Student: The target is PTS cellobiose transporter subunit IIA from Aerococcus: MKSSEVQQIAFQIILSSANGKTLAHDAIQLMKEDKFEEAEQKLEESNDAFIEAHNAQTELLQSYAGGEEIVMEIIMVHAQDHLMTGMSYRDMALELLEVYKRLANKD

The starting nanobody, numbered sequentially along its chain, is: QVQLQESGGGLVQAGGSLRLSCAASGSLTDLTVVGWYRQAPGKQRELVAVIFGELINYADSVKGRFTISRDNAKNTVYLQMDSLRPEDTAVYYCNAVDLASDGFAYWGQGTQVTVSS

This is the structural model for those sequences.
């Protein structure tokens, strides 16, 4: 896999992961306002963005597992950080949804 | 915090050209990834071009027809769209992620491009 192809995958991962993280962040702000339906919609959109990022990464890993030589780029290393930290952020936002729902019921 | 504003959309005949602009209120640097997306009615959003420093990538569907560029002095990224086709009709969005910062995505509100046959 050429350097330009690795770069293209890396940018897709970065942009999709940043979008997924931002949508999860928006969902948290909506939870603070008790707008739980809107927050759930944002979390669905966040999940779709991370699926997009995962598909790009899977394509890379499948080429590697198939024996293709992969030219490693520093931007791909950075892309992995965005993917993993963004997914963790979304997972925490899902947990916070339940916390905010319980707080709204007791308030 | 970065705010983005697209401009330059409009109605154009097939074979024509348009230049979209993405102006940022905050600083765009060589460590900012700027992408152009498009979304046609009823379709999924598509990433069509990316610029990061000197690195530039295009989707196959626009390669050879679209050119992305950056003017650091004007804090603006451009998308030159040539040889436009009706299939290019969409709302075009610019998106930025500053890799030296928190990793959040910043979006413009979009600009409509309509290509008539």
């Amino acid at each position: 896999m050429k350097s330009s192809e690795v770069q293209q995958i890396a940018f897709q991962i970065i942009l999709s992961s940043a979008n997924g993280k931002t949508l999860a962040h928006d969902a948290i702000q909506l939870m603070k306002e008790d707008k739980f339906e809107e927050a759930e919609q944002k979390l669905e959109e966040s999940n779709d963005a991370f699926i997009e990022a995962h598909n790009a990464q899977t394509e890379l890993l499948q080429s590697y597992a198939g024996g293709e030589e992969i030219v490693m780029e520093i931007i791909m290393v950075h892309a992995q950080d965005h993917l993993m930290t963004g997914m963790s952020y979304r997972d925490m936002a899902l947990e916070l949804l339940e916390v905010y729902k319980r707080l709204a019921n007791k308030d | 915090q970065v705010q983005l504003q697209e401009s330059g959309g409009g109605l154009v005949q097939a074979g024509g050209s348009l230049r979209l602009s993405c102006a940022a209120s905050g600083s765009l640097t060589d460590l900012t990834v700027v992408g152009w997306y498009r979304q046609a009615p009823g379709k999924q959003r598509e990433l069509v071009a990316v610029i990061f420093g000197e690195l530039i990538n295009y989707a196959d569907s626009v390669k050879g027809r679209f050119t992305i560029s950056r003017d650091n002095a004007k804090n603006t990224v451009y998308l030159q769209m040539d040889s436009l086709r009706p299939e290019d009709t969409a709302v075009y969005y610019c998106n930025a992620v500053d890799l030296a910062s928190d990793g959040f995505a910043y979006w413009g509100q979009g600009t409509q491009v309509t290509v008539s046959s």

Tutor: All the structures and outcomes here are computed predictions, with no experimental check.

Student: Would V33F in the nanobody tighten or loosen the grip on the target?

Tutor: Loosen it greatly, the predictions say. V33 in CDR1 rests against the target's F11 and L15. Phenylalanine also reaches I14 and I75, but the binder's F52 loses touch with F11. The ring probably crowds an already filled space.

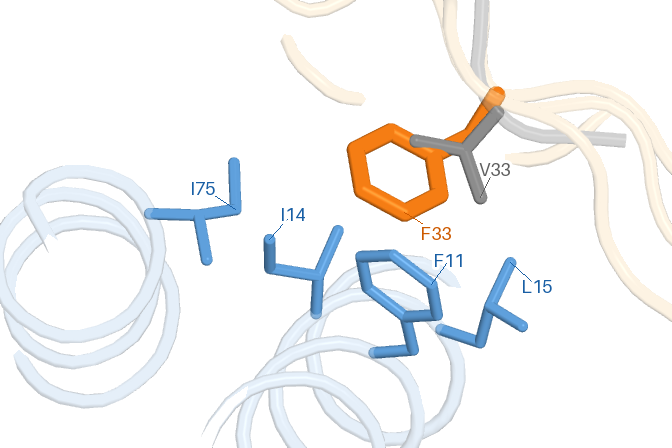
V33F beside target F11, I14, L15 and I75, with the old side chain gray, the new one orange and target residues blue. These views use one predicted model apiece and draw its polar contacts as dashes; the text follows the consensus of the predictions, so the two can differ.

Student: Would G103D be a step backward for this binder?

Tutor: No, the prediction is more like standing still. G103 in CDR3 only grazes the target's A18, K21 and H82. Aspartate leans on H82, and binder A105 gains contact with target N19, but the new charge finds no salt bridge. The starting design stays.

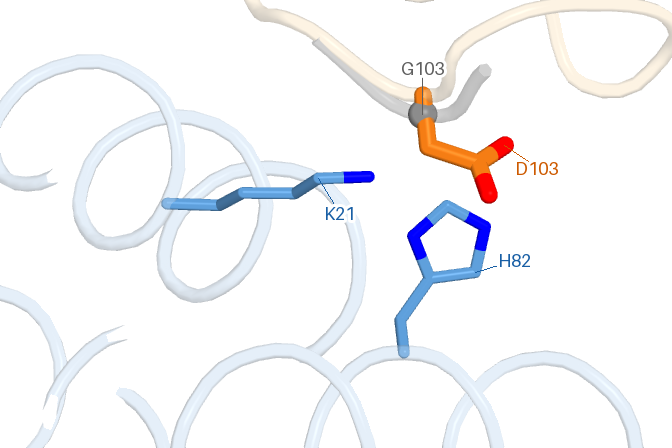
G103D with target K21 and H82.

Student: Could you assess whether L55H with L99Y makes a better or a worse binder?

Tutor: A worse one, as modelled. In CDR2, L55 touches the target's Q7 and F11, while histidine keeps only F11. In CDR3, L99 fits against target I14, H78 and H82, while tyrosine keeps only H78. New contacts from binder V97 to target I14 and binder F104 to target Y89 apparently don't compensate. Either substitution could be responsible.

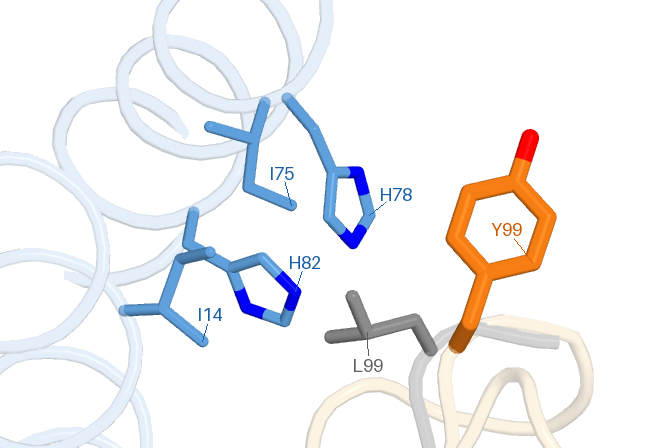
L99Y with target I14, I75, H78 and H82.

Student: What happens to binding in the V50A variant?

Tutor: It is predicted to go down. Alanine at this CDR2 position still touches the target's F11, but the binder's V33 no longer does. Removing two methyl groups may loosen the hydrophobic cluster around that ring.

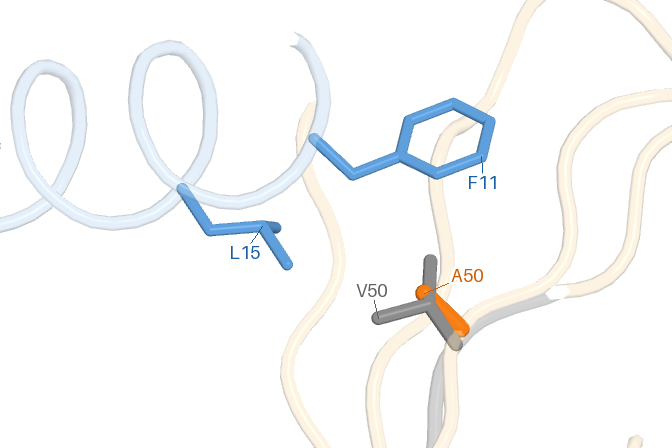
V50A with target F11 and L15.

Student: With V97F and F104Y, does the binder become less sticky toward the target?

Tutor: No, it is expected to become stickier. V97 in CDR3 touches the target's L15 and A18; phenylalanine gives up L15 and spans I14, A18 and H82. Tyrosine at 104 keeps phenylalanine's contacts with target K21, T22 and H25, and adds a hydrogen bond to H25.

Elsewhere, binder R45 forms a salt bridge with target E52, binder N95 hydrogen-bonds to target N19, and binder A105 settles against N19 too, while binder D102 loses its backbone hydrogen bond to target K21. The credit can't be divided between the substitutions, and both carry forward in the best design so far.

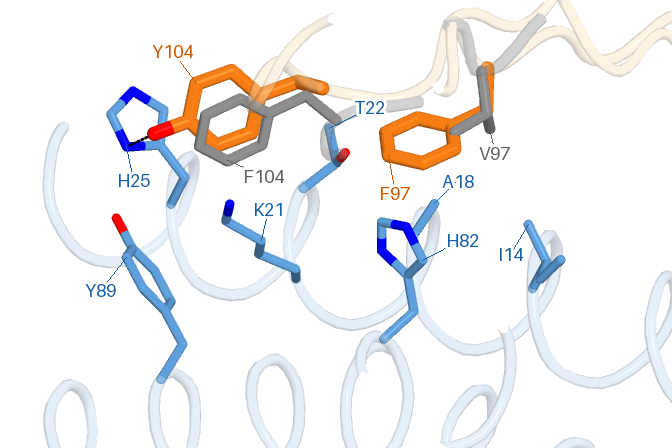
V97F and F104Y with target I14, A18, K21, T22, H25, H82 and Y89.

Student: Is binding preserved, improved or reduced following L55N with Y104S?

Tutor: Sharply reduced, in the prediction. Asparagine at 55 keeps the target's F11 but loses Q7. Serine at 104 touches only target T22, giving up K21 and H25 along with the hydrogen bond. Both sites lose contact, and either could account for the drop.

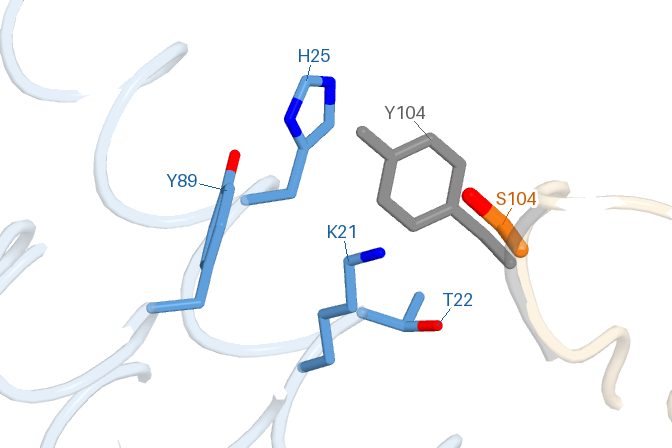
Y104S with target K21, T22, H25 and Y89.

Student: Would N57L tighten or loosen the grip?

Tutor: It is predicted to loosen it considerably. N57 in CDR2 lies against the target's Q8. Leucine adds Q7 and F11, yet the salt bridge from binder R45 to target E52 disappears. The local contacts don't explain the drop, though a polar side chain may suit these glutamines better.

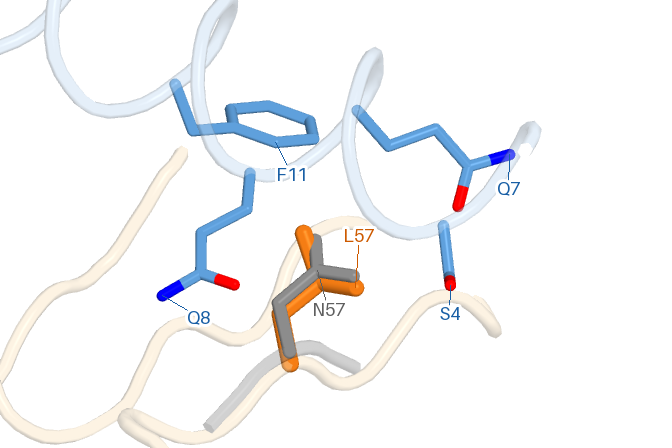
N57L with target S4, Q7, Q8 and F11.

Student: Would V50L be a step backward?

Tutor: Yes, modelled binding worsens a great deal. Leucine keeps the target's F11 and adds L15, but the binder's framework L47 loses target Q12 and L15. The R45 salt bridge also goes, while binder Y37 gains a hydrogen bond to target N19. Since alanine fares poorly too, valine seems to be about the size this space allows.

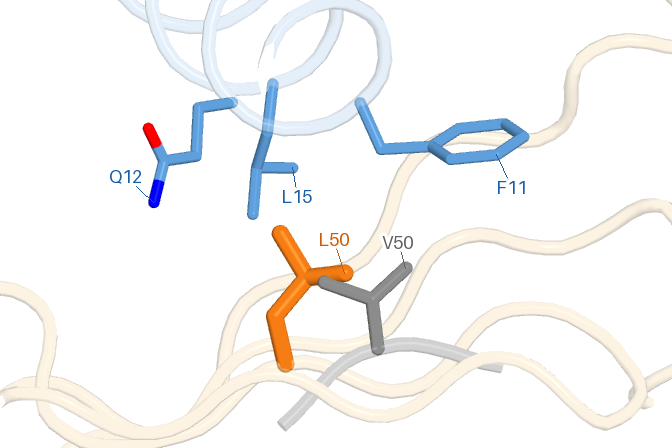
V50L with target F11, Q12 and L15.

Student: Does V33L with L55Y make a better or a worse binder?

Tutor: A much worse one, by prediction. Leucine at 33 adds the target's I14 to F11 and L15, tyrosine at 55 keeps target Q7 and F11, and the binder's R45 loses its salt bridge. Crowding at 33 would fit the V33F result, but the tyrosine could also be responsible.

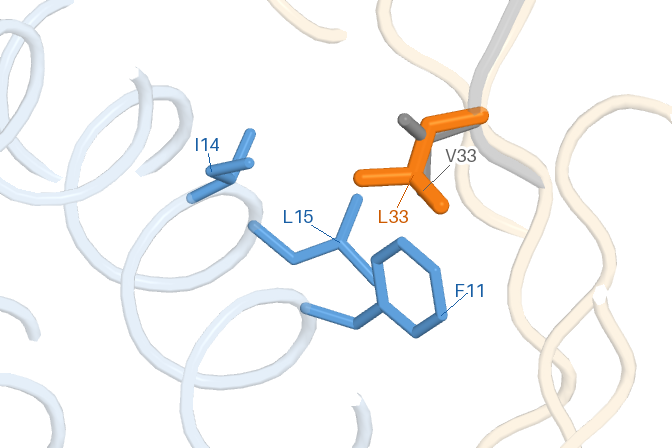
V33L with target F11, I14 and L15.

Student: What happens to binding with F52G and Y104L?

Tutor: Predicted binding falls steeply. F52 in CDR2 covers the target's F11 and I75, whereas glycine hardly reaches F11. Leucine at 104 keeps target K21, T22 and H25 but cannot make the hydrogen bond. Binder V50 loses target F11, binder L47 loses target L15, and the R45 salt bridge breaks. New hydrogen bonds to target Q8, Q12 and E52 don't seem to make up for it. The shifts suggest a reseated binder, though neither substitution can be singled out.

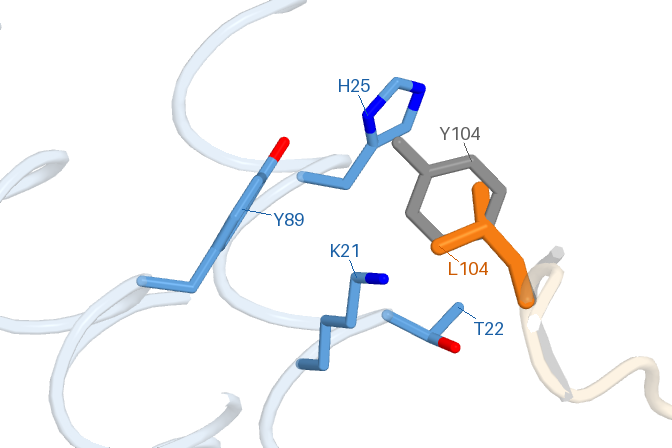
Y104L with target K21, T22, H25 and Y89.

Student: With F97N and D102W, does the binder become less sticky?

Tutor: Yes, far less sticky, as computed. Asparagine at 97 keeps only the target's A18, losing I14 and H82, and binder N95 loses its hydrogen bond to target N19. D102 in CDR3 just brushes target K21; tryptophan hydrogen-bonds to it through the backbone, which needs no large ring. Lost packing at 97 is a plausible cause, but the tryptophan may contribute.

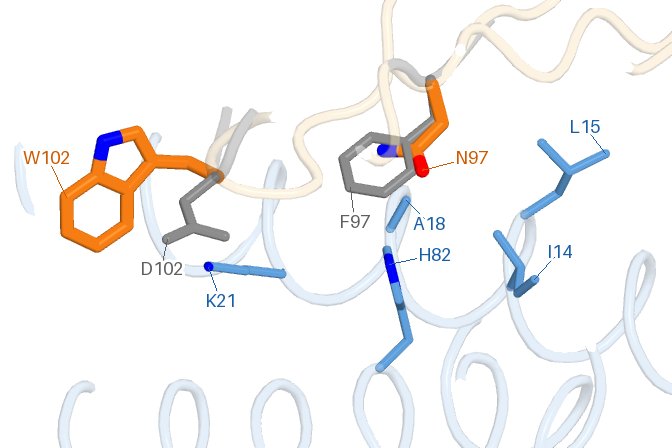
F97N and D102W with target I14, L15, A18, K21 and H82.

Student: Is binding preserved, improved or reduced following Y104R?

Tutor: Improved, according to the predictions. Arginine gives up tyrosine's contacts with the target's K21 and H25, keeps T22, and forms a salt bridge with D26. Binder N57 also gains a hydrogen bond to the backbone of target S4, while binder L99 loses target I14. Pairing a long, positive side chain with the aspartate seems worth more than the ring's contacts. With F97 and R104, this is now the best design so far.

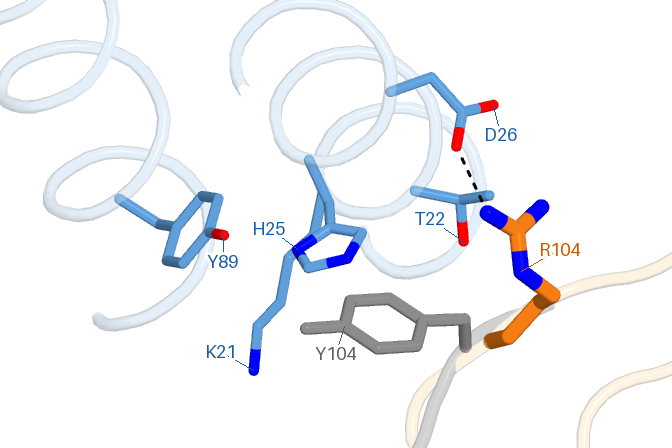
Y104R with target K21, T22, H25, D26 and Y89.

Student: Would R104Y with A105Q tighten or loosen the grip?

Tutor: Loosen it drastically, the predictions suggest, and no reliable bound arrangement emerges, so the new contacts are unknown. Beforehand, R104 pairs with the target's D26, and A105 in CDR3 nestles against target A18 and N19 with a backbone hydrogen bond to T22. Tyrosine at 104 works with A105 in the previous best design, so glutamine is the likelier problem, perhaps being too large to sit so close to the helix.

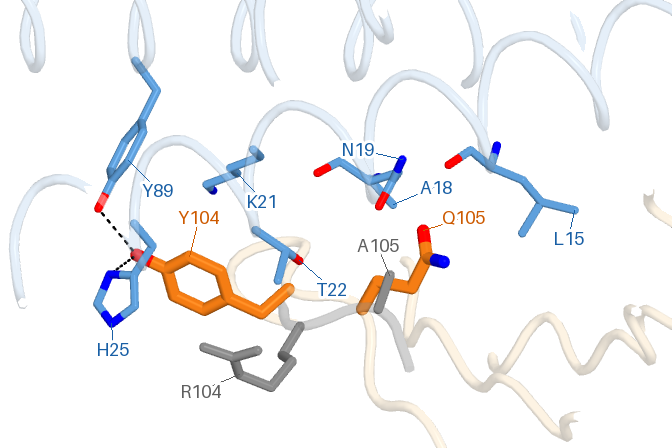
R104Y and A105Q with target L15, A18, N19, K21, T22, H25 and Y89.

Student: Would R104F be a step backward?

Tutor: Yes, predicted binding worsens. Phenylalanine lies against the target's K21, T22 and H25 but has no charge to pair with D26. Binder N57 also loses its contact with target Q7 and its hydrogen bond to S4. This supports the idea that the salt bridge outweighs ring packing here.

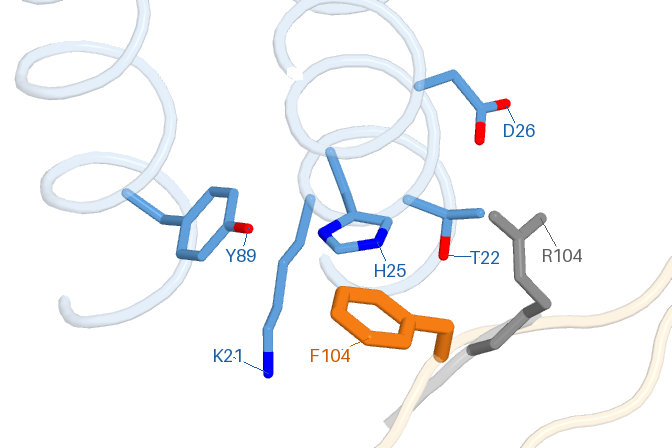
R104F with target K21, T22, H25, D26 and Y89.

Student: Does N95L with F97D make a better or a worse binder?

Tutor: A far worse binder is predicted. Leucine at 95 in CDR3 trades a hydrogen bond to the target's N19 for contact with L15. Aspartate at 97 keeps target A18 and hydrogen-bonds to H82, but loses I14. Binder N57 comes away from target S4, Q7 and Q8, although other binder residues gain contacts with target Q8, L15 and K21. A charge beside a hydrophobic patch and an abandoned hydrogen bond could each be costly.

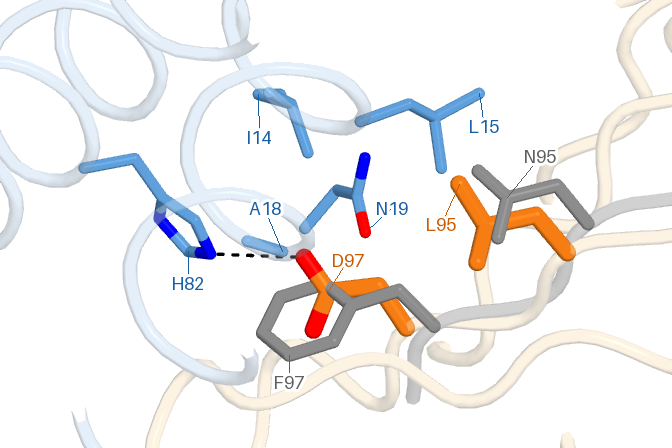
N95L and F97D with target I14, L15, A18, N19 and H82.

Student: What happens to binding in the L55S variant?

Tutor: It likely goes down, going by the prediction. Serine still touches the target's F11 and replaces leucine's packing against Q7 with a hydrogen bond. Binder D102 gains a salt bridge with target K21, but binder F97 loses target I14. The polar gains apparently don't replace the hydrophobic contact.

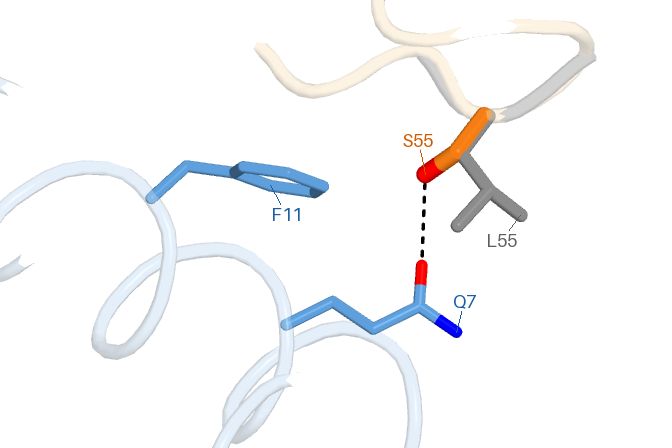
L55S with target Q7 and F11.

Student: Which design comes out best overall?

Tutor: The one carrying V97F and F104R relative to the start. It is predicted to bind better than the starting nanobody, with a confidently modelled interface: QVQLQESGGGLVQAGGSLRLSCAASGSLTDLTVVGWYRQAPGKQRELVAVIFGELINYADSVKGRFTISRDNAKNTVYLQMDSLRPEDTAVYYCNAFDLASDGRAYWGQGTQVTVSS

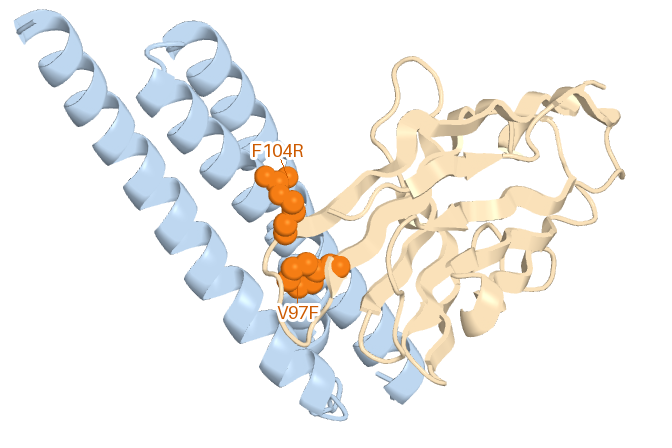
The whole final complex, with the target pale blue, the binder pale orange and the side chains that differ from the start as orange spheres.

Student: So what does this target want from a binder?

Tutor: The predictions favor a snug hydrophobic fit around the target's helical F11 and L15, supplied by binder V33, L47, V50, F52 and L55. Valine suits 33 and 50, and leucine fares better than serine at 55. Binder F97 and L99 extend the cover over target I14, A18, H78 and H82, though the evidence for F52, F97 and L99 comes from paired substitutions.

Around that core, the predictions favor matched polar partners: binder R104 with target D26, R45 with target E52, N57 with the backbone of target S4, and N95 and W107 with target N19. A small residue at 105 appears to let the binder's backbone reach target T22.

They argue against extra bulk at 33, 50 or 105, shrinking 50, leucine at 57, and probably small polar residues at 97. Added contacts alone are a poor guide, since several side chains that touch more of the target come with lost interactions elsewhere and weaker predicted binding.